A minibinder for a wax moth luciferin 4-monooxygenase-like protein

Let's begin with a phenylalanine. It sits on a target helix, where greasy side chains from different parts of our 66-residue minibinder gather around it. The target is the luciferin 4-monooxygenase-like protein of Galleria mellonella, possibly just one domain of it. Every structure here is computed, and every verdict on binding is a prediction drawn from a modeled interface rather than a measurement.

Here is the target: MSSEDWKTNKHFHLGHLFMYCMKKQPDAVCQIDAATGESETNASVLSRSIAVARCFRRLGYKVGDVMSLSGPNNNNLHIPYYAALMNGMPFAGVDPTYKYDELEQALRVTRPRISFCMKAAYDDHIRAIQKLNLDTRVVTLDDGEHSMANFVEKYDSKEDKDEDFKPAIFDTEKVYAWLVSTSGTTGTFKVAAIAHKPIIDFVRLAFSTLFLSR

And here is the starting binder: MEEKAKEGLSILSEIFTEEELEKKLDEQIKQGVVDYETGEPLNEDDQEIIRKVLKRVAALFFFIFS

Predicted starting complex, target first:
Amino acid sequence: MSSEDWKTNKHFHLGHLFMYCMKKQPDAVCQIDAATGESETNASVLSRSIAVARCFRRLGYKVGDVMSLSGPNNNNLHIPYYAALMNGMPFAGVDPTYKYDELEQALRVTRPRISFCMKAAYDDHIRAIQKLNLDTRVVTLDDGEHSMANFVEKYDSKEDKDEDFKPAIFDTEKVYAWLVSTSGTTGTFKVAAIAHKPIIDFVRLAFSTLFLSR
Amino acid sequence: MEEKAKEGLSILSEIFTEEELEKKLDEQIKQGVVDYETGEPLNEDDQEIIRKVLKRVAALFFFIFS
């Protein structure tokens, strides 16, 4: 099929891609929690991610608003990531082993509107946000008063259907998907911003090559 | 880990020449990768980090969808 159509479609982004993949095989296992052994299907992951994306919209977060995410690999970790991508919210990963000073540096640079972390890191996040005078909501991936489960219960609309959810529309050349730390073990904390388009173009190229060679 | 990444890159090189892959990576870095705070192009060390990230992502997506 024409590669020029593929090259000129600037609205298809990572949110569309992940949503498409999860819808293709809804009953397939998407992830298994390494600590508990609990499996989760693509349909369940997608439904939970859409719920969080609706919460973001209800709170008025816009395309370009940064979502920070820190935690160990568990079944909750990727839910805000997918939700952010579907809404055009740049994802900023934060190493969960950071000490306070490293966390403060990360938040100073990325300036998120919402930050997901583990309960154990909640107080450090609040301390950094207050010191930096940020307008940031903090949600915990695990349990507690500020848990993601409570966040969804409070802000999700029970009237909206998942099948009616549409990813945000934005210019994939200008809206960042990923904010990636490039600093090593020393020196100034630095963050590279990667737009959706370069990532999608590599994925499109891989699909086109695979399709043509088979 | 290192062996898995090498396998992914080897398969990509069967689809693209090494020159074609590096050219595509350079084009993508120029067009959509910047220093977040300044908006300026990355220095050479940071470009190399991002080049490796993009190569790994491309290899992983290729395996996932093949």

That phenylalanine is the target's Phe202. The binder surrounds it with helices, pairs a short strand with the target's strand around Ala193, and lays its third helix along a hydrophobic surface running from Val180 to Leu17. Each step mutates the best design so far, which we call the template.

We start with Gln28Ile + Val34Ile + Glu37Asn, and once these are in the sequence, predicted affinity is higher. Ile28, in the second helix, meets the target's Pro198 and Phe202 as glutamine did, but with a wholly nonpolar side chain. Ile34 keeps the strand pairing. In the following loop, Asn37 trades a salt bridge with the target's Arg108 for hydrogen bonds to the backbone of Phe189 and Val191. We can't yet divide the credit, but all three mutations enter the template.

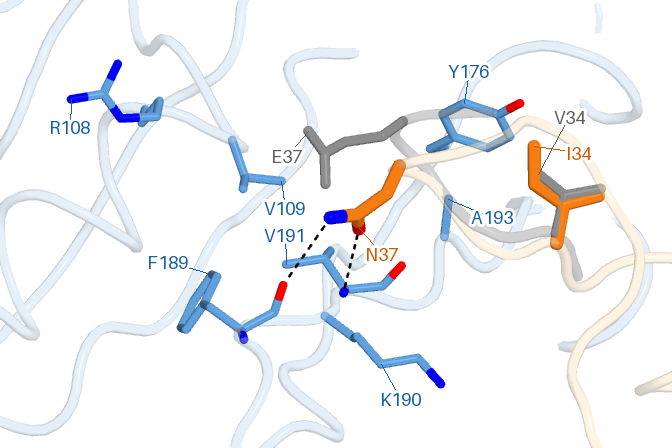
Val34Ile and Glu37Asn near the target's Arg108, Tyr176, Phe189 and Val191, with old side chains gray, new ones orange and target residues blue. Each close-up shows one of several predicted models, with close polar atoms joined by dashes; the text counts only contacts that most of the models share.

Introducing Ile34Val into the binder leaves its predicted affinity about the same. Either residue touches the target's Tyr176 and pairs with Ala193 through the backbone, so the earlier gain probably came from position 28, position 37 or both. Asn37's hydrogen bonds also vanish in this model, which cautions against making much of them. The template keeps Ile34.

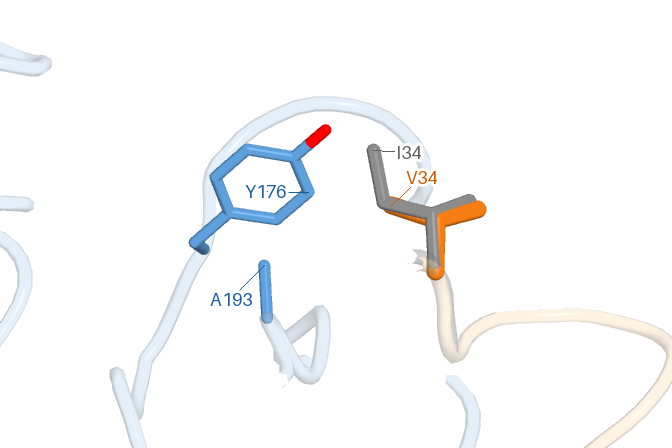
Ile34Val beside the target's Tyr176 and Ala193.

The Leu42Val + Phe62Tyr mutant should bind less avidly than the template. The smaller loop residue at 42 still reaches the target's Ala192. In the third helix, Tyr62 leaves the target's Ala206 and Phe207 for Leu210, perhaps because its hydroxyl suits that greasy patch poorly. The binder's Gly32 also loses its backbone hydrogen bond to Ala195. We keep neither mutation.

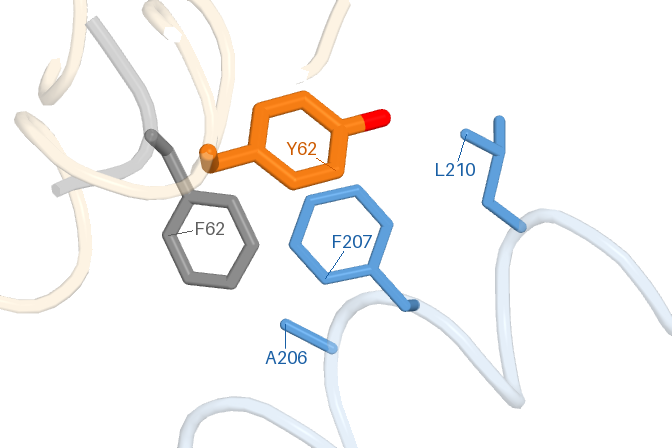
Phe62Tyr with the target's Ala206, Phe207 and Leu210.

With Gln31Arg + Ala58Val in place, affinity is expected to rise. Gln31, in the second helix, had no lasting contact. Arginine reaches the target's Glu173 and Asp201 to form salt bridges and rests against Pro198, though it also approaches the positive Lys197. Val58 offers the target's Phe202 more hydrocarbon than alanine did. Either could explain the gain, and both join the template.

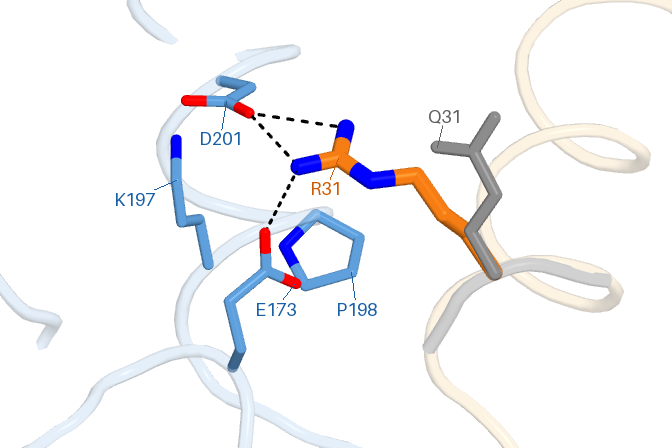
Gln31Arg among the target's Glu173, Lys197, Pro198 and Asp201.

Introducing Ile34Trp + Ile50Thr lowers the predicted affinity. Tryptophan finds no partners beyond those of isoleucine. In the third helix, Ile50 nestled against the target's Val180, Thr182 and Ala192, whereas the smaller, polar threonine only grazes that sheet. Lost packing is the likelier cause, although the tryptophan may share the blame. The template stands.

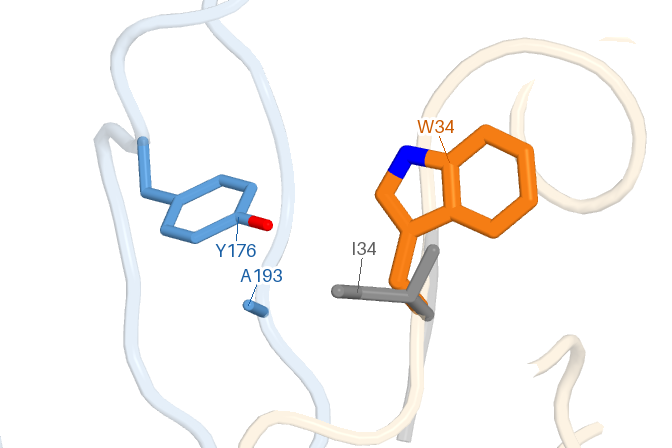
Ile34Trp next to the target's Tyr176 and Ala193.

The Tyr36Glu + Asp46Leu + Phe61Tyr mutant should bind far less avidly. In the loop, Glu36 hydrogen-bonds to the target's Tyr176 but gives up the ring's contacts with Leu179 and Ala193. In the third helix, Leu46 cannot keep aspartate's salt bridge with the target's Lys190. Tyr61 holds on to the target's Leu14 and Leu17 but loses Phe18, Trp178 and Ile199. Each is a plausible cost, and none is carried forward.

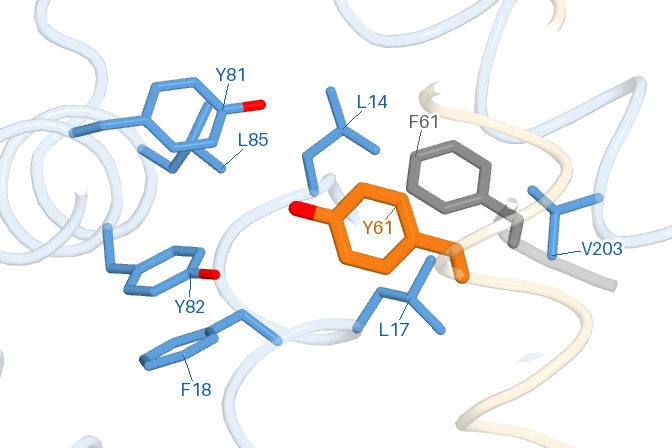
Phe61Tyr near the target's Leu14, Leu17, Phe18 and Leu85.

Once Ile28Ser + Phe65His are in the sequence, modeled affinity is much lower. Serine loses the target's Phe202 and merely brushes Pro198. Near the binder's C-terminus, histidine keeps the target's Phe207 but lets go of Leu17, Tyr20 and Cys21. Both put smaller, more polar groups on hydrophobic surfaces, which probably explains the drop. We stay with the template.

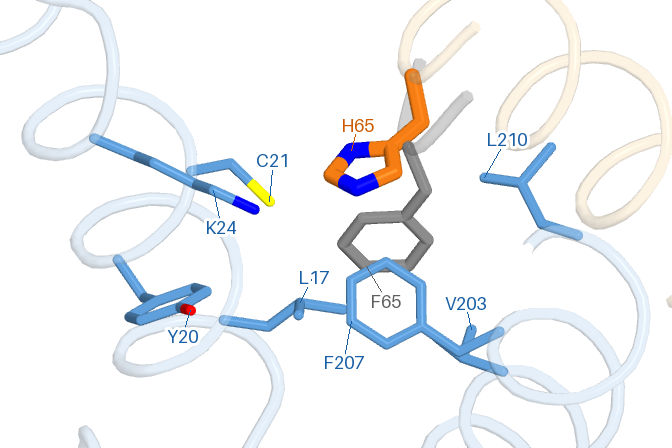
Phe65His with the target's Leu17, Tyr20, Cys21 and Phe207.

Introducing Phe61Trp + Phe65Leu raises the predicted affinity. Trp61 retains the target's Leu14, Leu17 and Phe18, and exchanges Trp178 and Ile199 for Leu85. Leu65 keeps all of phenylalanine's partners, adds the target's Trp6, and hydrogen-bonds through its backbone to the target's Lys24. Position 65 therefore seems to need hydrophobicity more than a ring. The pair enters the template, with the credit undivided.

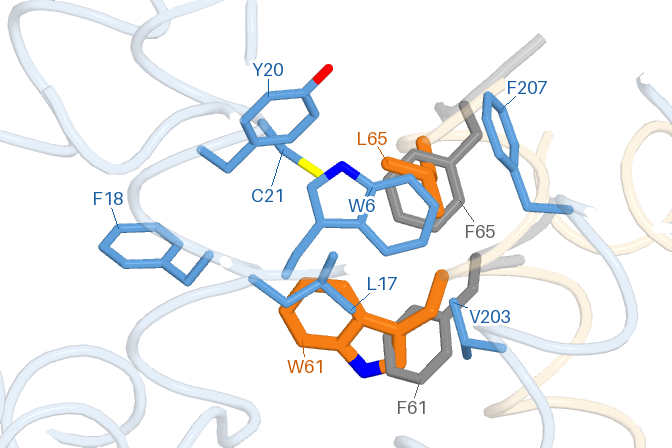
Phe61Trp and Phe65Leu against the target's Trp6, Leu17, Phe18, Tyr20, Cys21 and Phe207.

The Leu12Phe + Leu42Tyr mutant should bind much less avidly than the template. Phe12, in the first helix, still touches the target's Phe202, and Tyr42 keeps Ala192 while adding a hydrogen bond to Thr182. Those contacts don't explain the decline. The binder's Ile28 does lose the target's Pro198 and Ile199, so the bulkier rings may be shifting the fit. Both are set aside.

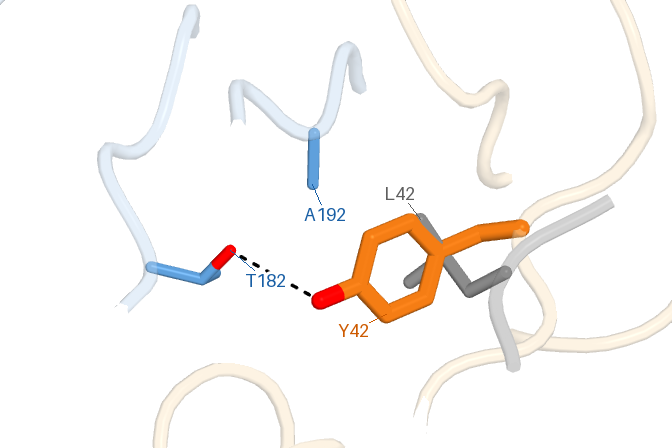
Leu42Tyr beside the target's Thr182 and Ala192.

With Val57Ile alone, affinity is predicted to be higher. This third-helix residue leans on the target's Trp178 before and after, and the contacts elsewhere are unchanged. Presumably the extra carbon fills the space beside the indole more snugly. Here the gain belongs to a single mutation, and it goes into the template.

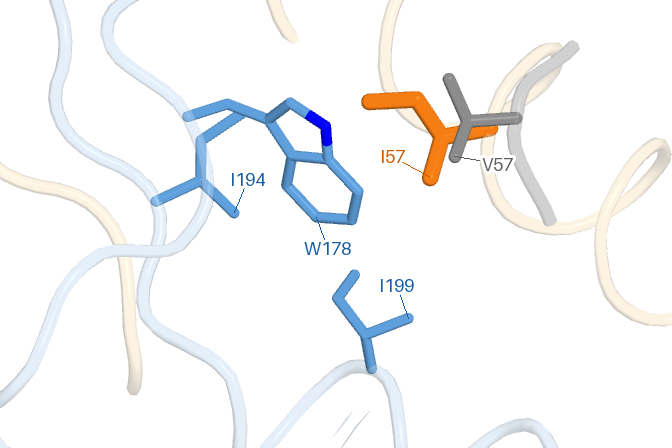
Val57Ile with the target's Trp178, Ile194 and Ile199.

Introducing Gly32Lys + Leu54Met sharply lowers the computed affinity. Gly32, where the second helix gives way to the strand, made a backbone hydrogen bond to the target's Ala195. Lysine loses that bond and touches Pro198 instead, possibly because this turn needs glycine's conformational freedom. Met54, in the third helix, meets the target's Ile194 as leucine did, but that doesn't clear it. The template is unchanged.

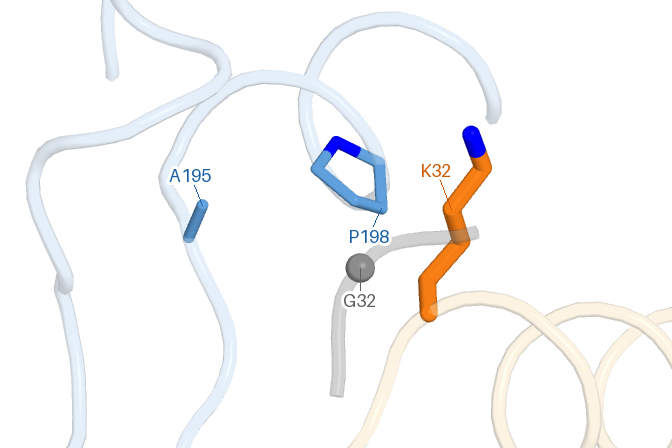
Gly32Lys near the target's Ala195 and Pro198.

The Phe62Met + Ile64Met mutant should bind more avidly. Met62 keeps the target's Ala206 but loses Phe207 and Leu210, while Met64 touches Cys21 just as isoleucine did. The binder's Glu14 picks up Leu210. These contacts offer no clear explanation, though flexible methionines may let the end of the helix settle more comfortably. Both become part of the template.

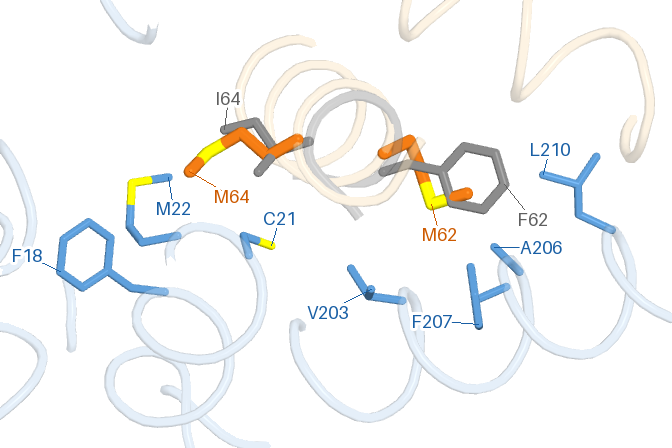
Phe62Met and Ile64Met near the target's Cys21, Ala206, Phe207 and Leu210.

Once Ile28Met is in the sequence, predicted affinity is essentially unchanged. Methionine covers the same target residues, Pro198, Ile199 and Phe202. Taken with the serine variant, this suggests that the position needs a reasonably large nonpolar side chain, with some freedom of shape. We retain Ile28.

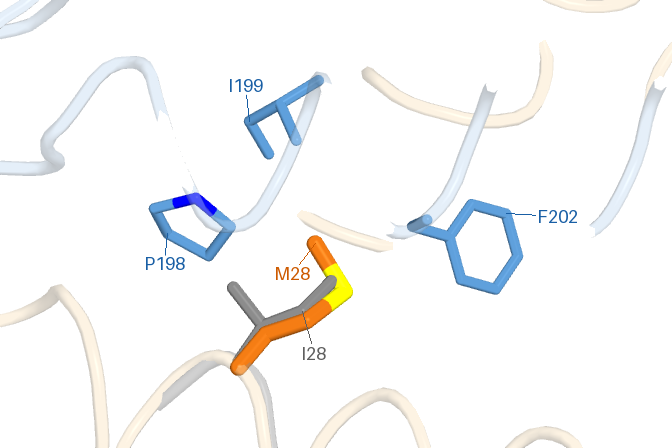
Ile28Met against the target's Pro198, Ile199 and Phe202.

Introducing Leu54Met + Ile57Ala lowers the predicted affinity greatly. Met54 still touches the target's Ile194 and Ala57 still touches Trp178, while the binder's Arg31 loses its salt bridge with Glu173. Since enlarging residue 57 helped, shrinking it plausibly leaves a gap. But Leu54Met has now appeared in two large declines, so it is also suspect. We take neither.

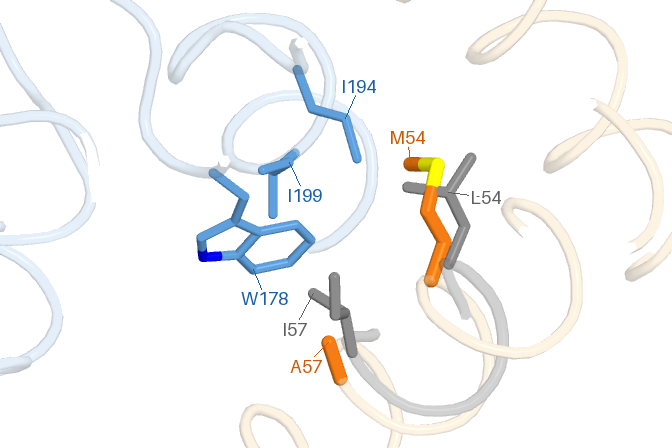
Leu54Met and Ile57Ala with the target's Trp178, Ile194 and Ile199.

The Lys4Leu + Tyr36Glu mutant should bind far less avidly than the template. In the first helix, Lys4 hydrogen-bonded to the backbone of the target's Cys30, and leucine finds no stable partner. Glu36 stays with the target's Val191 but abandons Tyr176, Leu179 and Ala193. Both designs carrying this glutamate fare very poorly, which points to the tyrosine's importance without isolating it. The template stays.

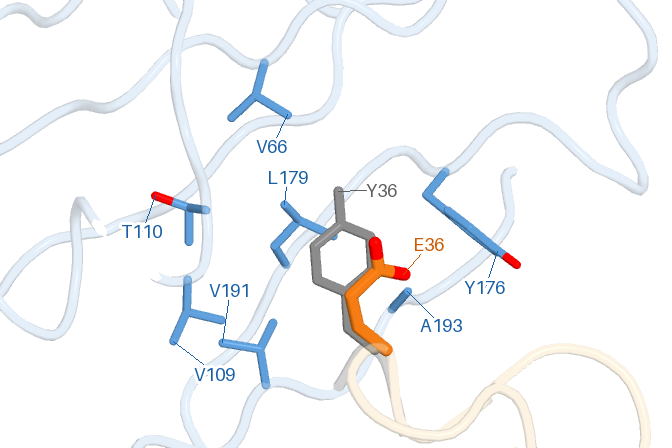
Tyr36Glu among the target's Tyr176, Leu179, Val191 and Ala193.

The best design, then, carries Gln28Ile + Gln31Arg + Val34Ile + Glu37Asn + Val57Ile + Ala58Val + Phe61Trp + Phe62Met + Ile64Met + Phe65Leu. It is predicted to bind far better than the start, with a confidently modeled interface.

Its sequence is: MEEKAKEGLSILSEIFTEEELEKKLDEIIKRGVIDYNTGEPLNEDDQEIIRKVLKRIVALWMFMLS

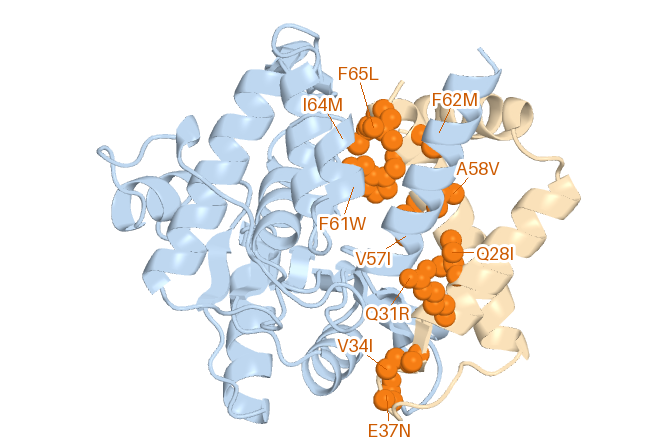
The whole final complex, with the target pale blue, the binder pale orange and side chains that differ from the start as orange spheres.

So what does this target want? The predictions favor a well-fitted hydrophobic face. That means isoleucine or methionine at binder position 28 against the target's Phe202, supported by Leu12 and Val58, and isoleucine at 57 against the target's Trp178. Along the rest of the third helix, they favor Ile50 and Leu54 on the target's sheet, and Trp61, Met62, Met64 and Leu65 on its helices.

Along the target's strand, they favor keeping the backbone pairing, with the binder's Gly32, valine or isoleucine at 34, and the ring of Tyr36. Polar groups belong where they have partners: Arg31 by the target's Glu173 and Asp201, Asp46 by Lys190, and perhaps Asn37 by the backbone.

They disfavor small or polar replacements at binder positions 28, 50, 57 and 65, glutamate at 36, lysine at 32, methionine at 54, tyrosine at 61 or 62, and bulky rings at 12 and 42. Each of those warnings comes from mutations made in combination, so it applies more firmly to the combination than to any one residue.